The target was a bacterial transcriptional activator domain-containing protein from Mesorhizobium.

Target sequence, possibly a single domain: MDLAQRHDGLAGSLRGAESKLDMTKWPAPVVRMLLGDLTPEATLVAADDPDPAKKTGQACEVNFFTAELNRLQKHDDEALRLYRVALRDCPRTFVEYRAAGAALRALGVSP

Starting antibody Fv, with heavy (H:) and light (L:) chains each numbered sequentially: VH: EVQLVESGGGLVQPGGSLRLSCAASGFNIFFRRIHWVRQAPGKGLEWVASISNLIGKISYADSVKGRFTISADTSKNTAYLQMNSLRAEDTAVYYCARFTMFNPGEPSELDFYWGQGTLVTVSS VL: DIQMTQSPSSLSASVGDRVTITCRASQSIYSELAWYQQKPGKAPKLLIYSASSLQSGVPSRFSGSRSGTDFTLTISSLQPEDFATYYCQQLYSLPYTFGQGTKVEIK

This is the structural model for those sequences.
Amino acid sequence: MDLAQRHDGLAGSLRGAESKLDMTKWPAPVVRMLLGDLTPEATLVAADDPDPAKKTGQACEVNFFTAELNRLQKHDDEALRLYRVALRDCPRTFVEYRAAGAALRALGVSP
Amino acid sequence: EVQLVESGGGLVQPGGSLRLSCAASGFNIFFRRIHWVRQAPGKGLEWVASISNLIGKISYADSVKGRFTISADTSKNTAYLQMNSLRAEDTAVYYCARFTMFNPGEPSELDFYWGQGTLVTVSS
Amino acid sequence: DIQMTQSPSSLSASVGDRVTITCRASQSIYSELAWYQQKPGKAPKLLIYSASSLQSGVPSRFSGSRSGTDFTLTISSLQPEDFATYYCQQLYSLPYTFGQGTKVEIK
């Protein structure tokens, strides 16, 4: 099962959006990670930004999608850890914040 | 260590079919995009197809659309290229490859991996 | 599709010569370009990534540069083992197209 089938709104948009994005700008590193072209570690390095608010939001996106990758690998302990990092550090207005909470509830644990 | 090993090449008549395999080791192909690239004898490199299993994204070069199908069996850690309606111009060494891409301003983990290739000859 | 126009198609040079190979992209690809060396019967070997970054284990006589959509591979002092065919590849958008190749022959 792929991420687009699990998260049809977000990952489905990324499936189609690569050809329409400026691949030199955010969120290209996350798109590359989801395509299988960039490691999560390298993607998190790419999230760095001189603007602290952008850095925080970018790291939030990376941590959430890295949790999703670990969930697909059946690495549930690491996925849970990363969902908790996302709930701690993501801006509360982000879809990733709400999705991390939903993912923890689906796994039968509390934040 | 990371390896990609192609197999399934051979001699086939025009209009025939052949399935190539790309067996991966040292990484899980579910999480890395796999490409097929071919090289006709004495000619340059031509990108053919790619598959990202993470998001189910499959892409083909125009020269092979409708005739070739890329797929993967992640339980066998193997990608496939089903080639139908083969033509003489499909004669080539077929490589499978994994590319690692950069983001601007990032130090990177940069291992591009290529298999050794498998020869497909389409001739009467 | 992004076309990569590589030149020259072949060249002859002596050991010790400075060799320059160019690729021009048909549109902006920023620095998303790789250079490969290929010897007969072998898979391509990565030399340069991100237009100008040297791959680990590649001799420092190889370098890459970018000016707009023009990309250059330079071999500062050609060695006998550099007799090969060289390709550029854009990695900005699918299809990840290659240049036509440059065969470097030793005089």

Every structure and every statement about binding here came from computational prediction, not from measurement.

## Mutant 1: H:Gly56 to Ser

Given H:Gly56 to Ser, the mutant was expected to bind less well than the current lead, at this point the starting design. The CDR-H2 glycine had only grazed the target's Asp2 and Arg15. The mutant could not be placed reliably on the target, so its contacts were unknown, but the loop may have needed glycine's backbone freedom.

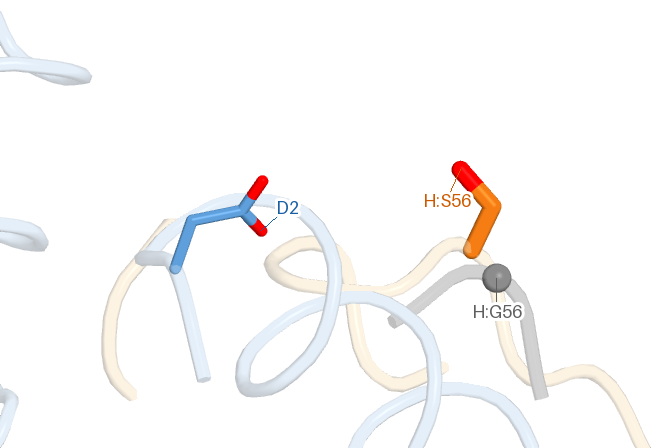
H:Gly56 to Ser near the target's Asp2, with the old side chain in gray, the new one in orange and target residues in blue. Each close-up shows one of several predicted models, with close polar atoms joined by dashes; the description keeps to bonds found in a majority of the models.

## Mutant 2: H:Phe30 to Ser and H:Phe31 to Leu

Once H:Phe30 to Ser and H:Phe31 to Leu were made, the modelled grip loosened. Both CDR-H1 rings had rested on the target's helical Leu72, with H:Phe31 also reaching Leu69 and Gln73. No dependable complex emerged. Smaller side chains may have covered these leucines poorly, though neither substitution was tested alone.

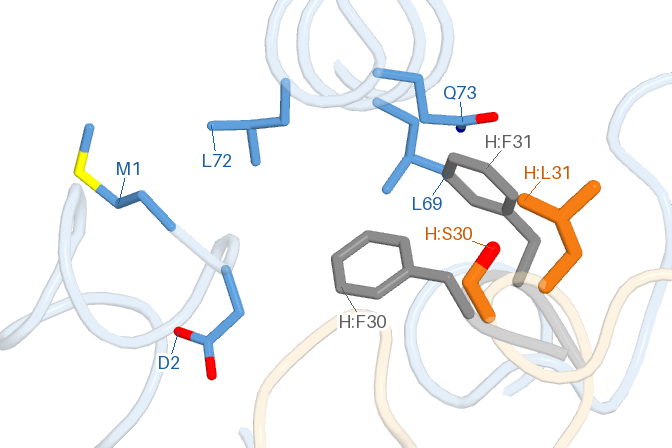
H:Phe30 to Ser and H:Phe31 to Leu beside the target's Leu69, Leu72 and Gln73.

## Mutant 3: H:Asn103 to Phe

With H:Asn103 to Phe in place, predicted binding fell. This CDR-H3 asparagine had lain against the target's Ala46. A large ring may not have fitted where the small polar amide sat, but the mutant's position was too uncertain to tell.

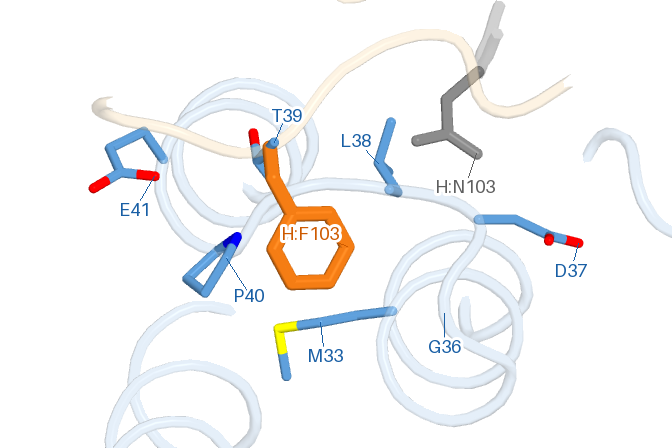
H:Asn103 to Phe, overlaid on the earlier pose, near the target's Asp37, Leu38 and Thr39.

## Mutant 4: H:Ile55 to Glu and H:Asn103 to Tyr

When H:Ile55 to Glu and H:Asn103 to Tyr were introduced, the computed interaction weakened. H:Ile55 had packed against the target's Leu34 and Leu35, its backbone hydrogen-bonding to Arg15, while H:Asn103 had met Ala46. The new contacts were unresolved. Burying a charge among leucines is costly, and position 103 again received a ring, so either change could have been responsible.

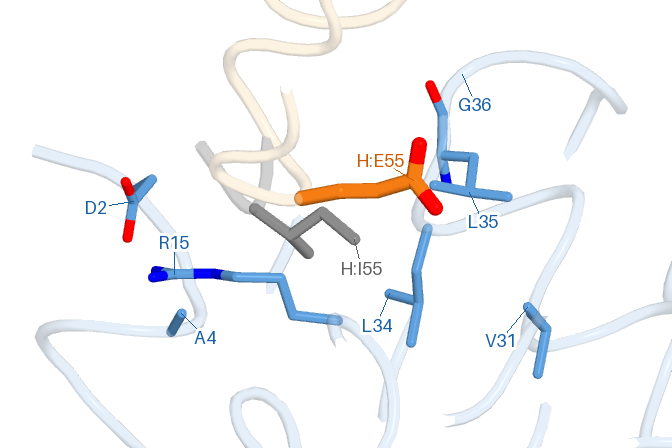
H:Ile55 to Glu, overlaid on the earlier pose, near the target's Arg15, Leu34 and Leu35.

## Mutant 5: H:Pro104 to Asn

For H:Pro104 to Asn, the prediction was a loss of affinity. The proline had made no lasting target contact, and the mutant had no trustworthy placement, so contacts offered no explanation. Proline restricts the backbone and may have helped shape CDR-H3.

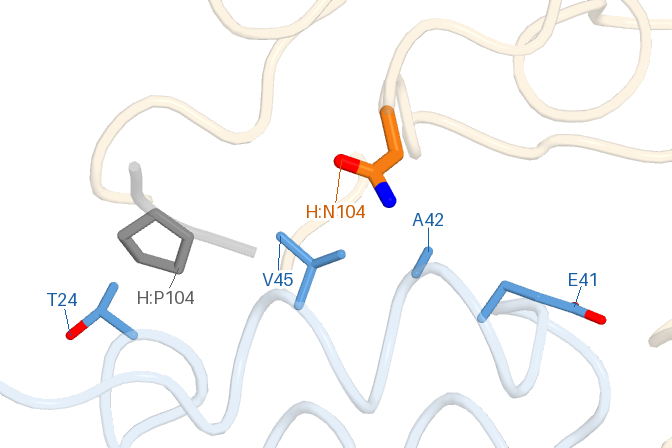
H:Pro104 to Asn, overlaid on the earlier pose, near the target's Glu41, Ala42 and Val45.

## Mutant 6: H:Phe31 to Tyr

All told, the H:Phe31 to Tyr mutant was predicted to bind more weakly. Phenylalanine had covered the target's Leu69, Leu72 and Gln73, whereas tyrosine's contacts could not be established. Its added hydroxyl may have lacked room or a hydrogen-bonding partner on this largely nonpolar patch.

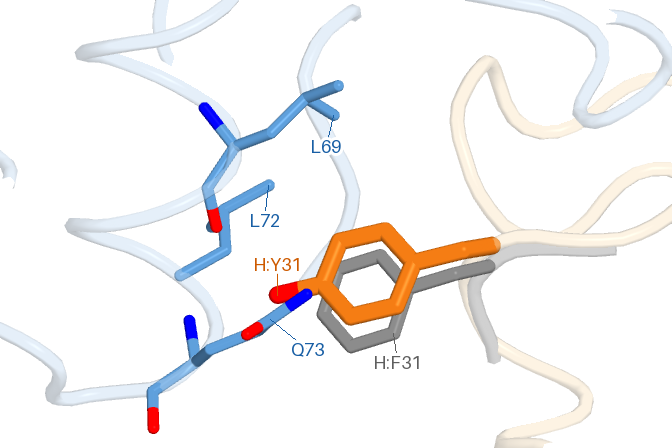
H:Phe31 to Tyr, overlaid on the earlier pose, beside the target's Leu69, Leu72 and Gln73.

## Mutant 7: H:Leu54 to Ala

Given H:Leu54 to Ala, the mutant was expected to fall short of the current lead in binding. The CDR-H2 leucine had packed against the target's Leu34 and Leu69 and formed a backbone hydrogen bond with Leu3. The mutant's pose was uncertain, but alanine's methyl group was probably too short to bridge those leucines.

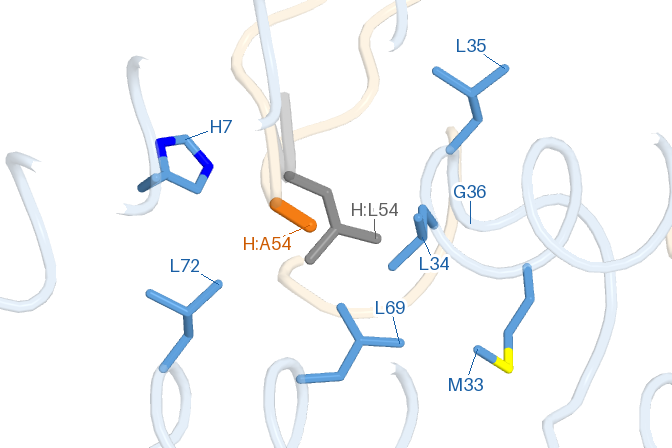
H:Leu54 to Ala near the target's Leu34, Leu35 and Leu69.

## Mutant 8: H:Thr100 to Asn and H:Glu109 to Leu

Once H:Thr100 to Asn and H:Glu109 to Leu were made, the binder was predicted to hold the target more loosely. In CDR-H3, the threonine had brushed the target's Asp37, and the glutamate had made no persistent contact. With so little to lose and no reliable new pose, the contacts did not explain the decline.

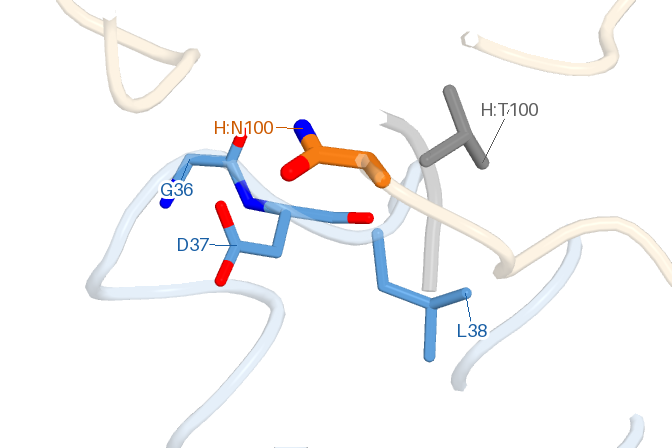
H:Thr100 to Asn, overlaid on the earlier pose, beside the target's Gly36, Asp37 and Leu38.

## Mutant 9: L:Tyr92 to Phe

With L:Tyr92 to Phe in place, computed binding fell. The CDR-L3 tyrosine had leaned on Met23 in a target loop. The substitution removed only a hydroxyl, for which no hydrogen bond to the target had been seen. The mutant could not be positioned with confidence, and the cause remained unclear.

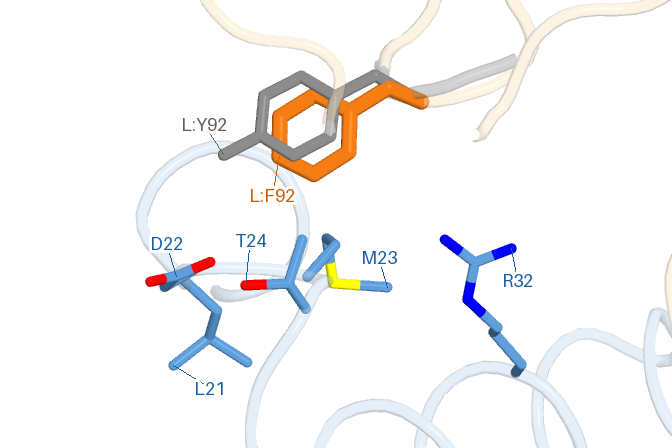
L:Tyr92 to Phe, overlaid on the earlier pose, near the target's Met23 and Thr24.

## Mutant 10: L:Tyr30 to Asp and L:Tyr92 to Leu

When L:Tyr30 to Asp and L:Tyr92 to Leu were introduced, the predicted interaction strengthened, and this mutant became the current lead. L:Asp30, in CDR-L1, kept the tyrosine's contact with the target's Thr24. L:Leu92 kept Met23 and also reached Thr24, while H:Phe30 left Leu72. A branched aliphatic side chain may have suited this loop better than either ring, but the credit belonged to the pair.

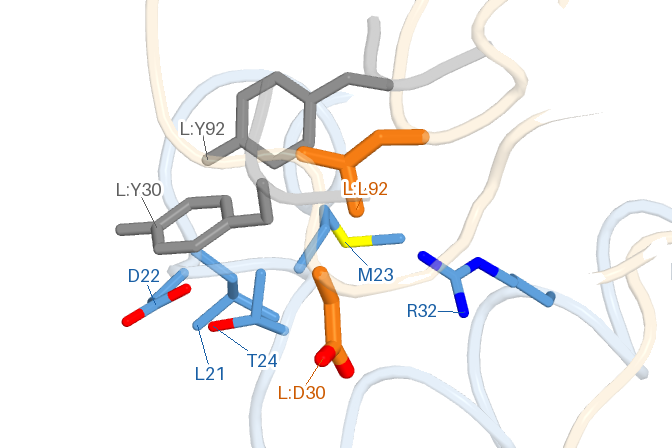
L:Tyr30 to Asp and L:Tyr92 to Leu beside the target's Met23 and Thr24.

## Mutant 11: H:Asn53 to Ser

For H:Asn53 to Ser, the prediction was essentially unchanged affinity, and the substitution was not kept. The CDR-H2 asparagine had skimmed the target's Met1, and serine made no consistent contact. Elsewhere, H:Leu110 met the target's Thr39, H:Glu106 approached the like-charged Glu41, and H:Arg33 lost its backbone hydrogen bond with Gly36. The asparagine's own contact apparently mattered little.

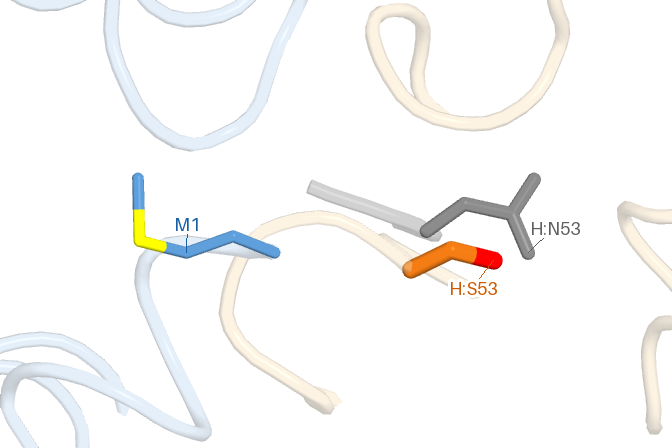
H:Asn53 to Ser near the target's Met1.

## Mutant 12: H:Thr100 to Val

All told, the H:Thr100 to Val mutant was predicted to bind more strongly, and it became the current lead. In the preceding lead, threonine had packed against the target's Leu38; valine only lightly touched the loop from Gly36 to Thr39. H:Glu106 gained packing and a hydrogen bond with the target's Thr39, despite nearing Glu41, and H:Arg33 lost its backbone bond with Gly36. Valine keeps threonine's shape but swaps the hydroxyl for a methyl, so it may have helped indirectly by resettling CDR-H3.

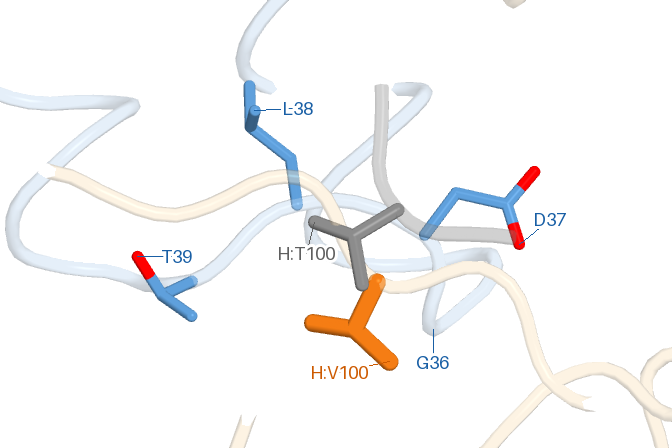
H:Thr100 to Val beside the target's Gly36, Asp37, Leu38 and Thr39.

## Mutant 13: H:Ile55 to Leu

Given H:Ile55 to Leu, the mutant was expected to far surpass the current lead in binding, and it took that place. Isoleucine had packed against the target's Ala11, Leu14 and Leu35, with a backbone hydrogen bond to Arg15. Leucine gave up Ala11 and that bond but nestled among Leu14, Leu34 and Leu35.

H:Lys57 gained hydrogen bonds to the backbone of the target's Leu14 and Gly16, and H:Arg33 gained a backbone bond with Leu35. Packing was lost between H:Lys57 and Arg15 and between L:Asp30 and Thr24. Moving the side-chain branch outward probably fitted the leucine cluster better and let neighboring polar groups align.

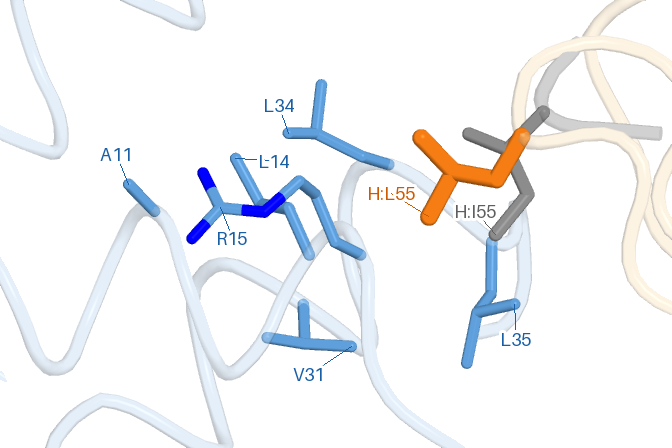
H:Ile55 to Leu among the target's Leu14, Leu34 and Leu35.

## Mutant 14: H:Phe102 to Asp and H:Asn103 to Val

Once H:Phe102 to Asp and H:Asn103 to Val were made, the modelled grip became much looser. The phenylalanine had glanced off the target's Thr39 and Ala42, and the asparagine now rested on Ala42. No credible pose showed what replaced these contacts, and this mutant alone could not separate the two effects.

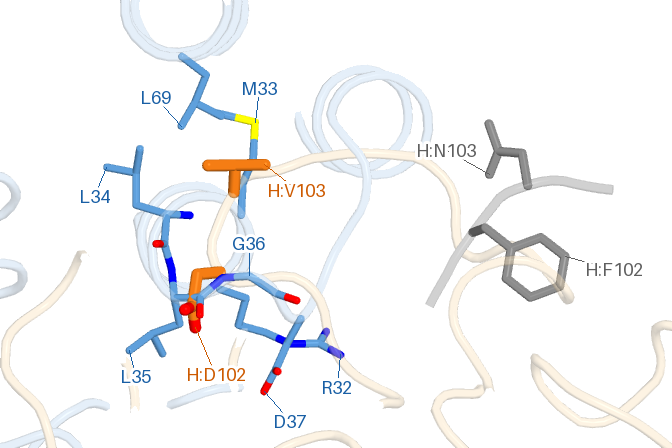
H:Phe102 to Asp and H:Asn103 to Val, overlaid on the earlier pose, near the target's Leu35, Gly36 and Asp37.

## Mutant 15: H:Phe102 to Asp

With only H:Phe102 to Asp in place, predicted binding fell steeply. Unlike the lightly touching ring, aspartate packed against and hydrogen-bonded to the target's Thr39, but it also sat near the negative Glu41. H:Glu106 lost its hold on Thr39 and H:Lys57 its bond to Leu14, although H:Met101 gained packing on Leu38. Charge repulsion and competition for Thr39 probably outweighed the new bond. This substitution could have accounted for the previous mutant's decline by itself.

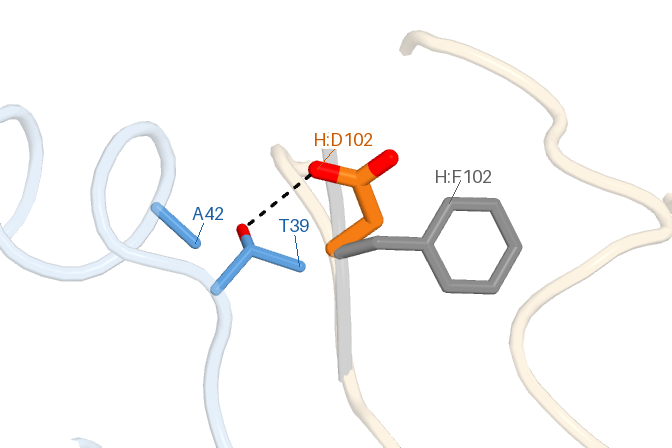
H:Phe102 to Asp beside the target's Thr39 and Ala42.

## Mutant 16: H:Arg32 to Asn

When H:Arg32 to Asn was introduced, the computed interaction weakened sharply. The long CDR-H1 arginine had lain against the target's Gly36, whereas asparagine only brushed Leu35 and Gly36. L:Asp30 regained the target's Thr24, but H:Ser52 lost packing on Leu35, H:Leu54 lost Leu34, and H:Lys57 lost its bond to Leu14. The arginine therefore seemed to help seat the neighboring CDR-H2.

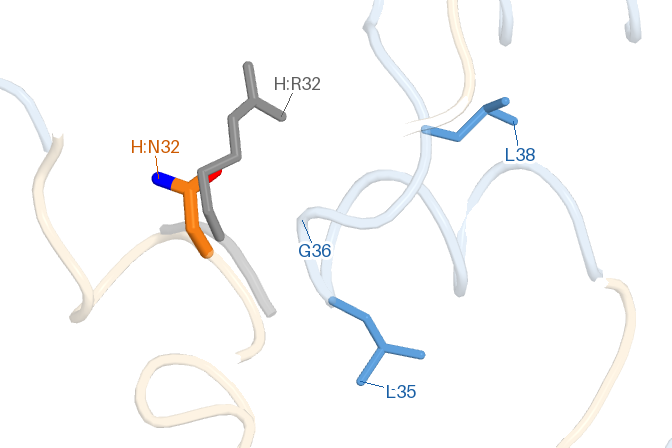
H:Arg32 to Asn near the target's Leu35, Gly36 and Leu38.

## Mutant 17: H:Asp111 to Arg

For H:Asp111 to Arg, the prediction was a loss of affinity. Neither side chain made sustained target contact. H:Val100 gained packing on the target's Leu38, while H:Lys57 lost its bond to Leu14 and L:Leu94 left Glu18. The charge reversal may have disturbed CDR-H3 and shifted the binder, though direct contacts could not explain the result.

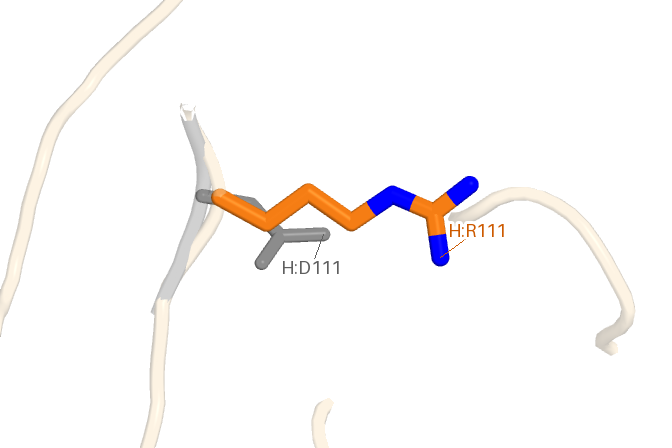
H:Asp111 to Arg, with no target residue close enough to be drawn.

## What the predictions favored

The best design was mutant 13, which carried L:Tyr30 to Asp, L:Tyr92 to Leu, H:Thr100 to Val and H:Ile55 to Leu. Its interface was modelled with confidence, and it was predicted to bind far better than the starting design.

Final sequence: VH: EVQLVESGGGLVQPGGSLRLSCAASGFNIFFRRIHWVRQAPGKGLEWVASISNLLGKISYADSVKGRFTISADTSKNTAYLQMNSLRAEDTAVYYCARFVMFNPGEPSELDFYWGQGTLVTVSS VL: DIQMTQSPSSLSASVGDRVTITCRASQSIDSELAWYQQKPGKAPKLLIYSASSLQSGVPSRFSGSRSGTDFTLTISSLQPEDFATYYCQQLLSLPYTFGQGTKVEIK

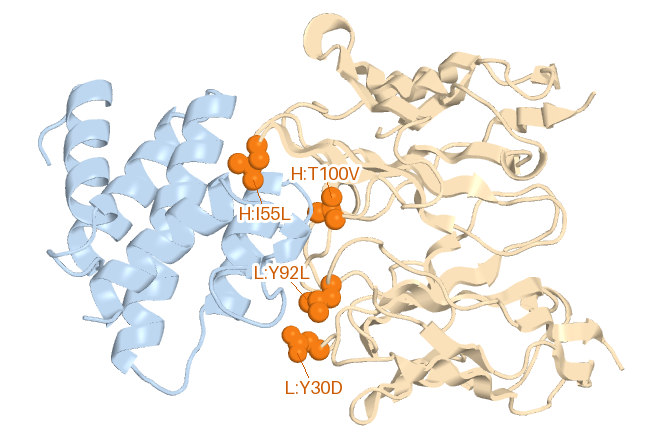
The whole final complex, with the target in pale blue, the binder in pale orange and the side chains that differ from the start as orange spheres.

The predictions favored nonpolar side chains of the appropriate shape on the target's leucines: H:Leu55 among Leu14, Leu34 and Leu35, H:Leu54 on Leu34, and H:Phe31 on Leu72 and Gln73. They also preferred nonpolar H:Val100 beside the target's Gly36 to Thr39 loop, long H:Arg32 against Gly36, and H:Asn103 near Ala42. On the light chain, L:Leu92 on the target's Met23 was favored in combination with L:Asp30.

Polar contacts surrounded this core, mostly from positions that were never varied. H:Arg33 formed salt bridges with the target's Glu18 and Asp37, and L:Glu32 formed one with the target's Arg32. H:Ser52, H:Lys57 and H:Met101 hydrogen-bonded to the target's backbone, H:Glu106 to its Thr39, and L:Tyr96 to its Asp37.

The predictions argued against shortening H:Leu54 or H:Arg32, adding a hydroxyl to H:Phe31, placing a ring at H:103 or phenylalanine at L:92, and bringing another acid toward the target's Glu41 from H:102. They also favored retaining H:Gly56, H:Pro104 and H:Asp111, whose replacement lowered predicted binding even though they had little or no contact with the target.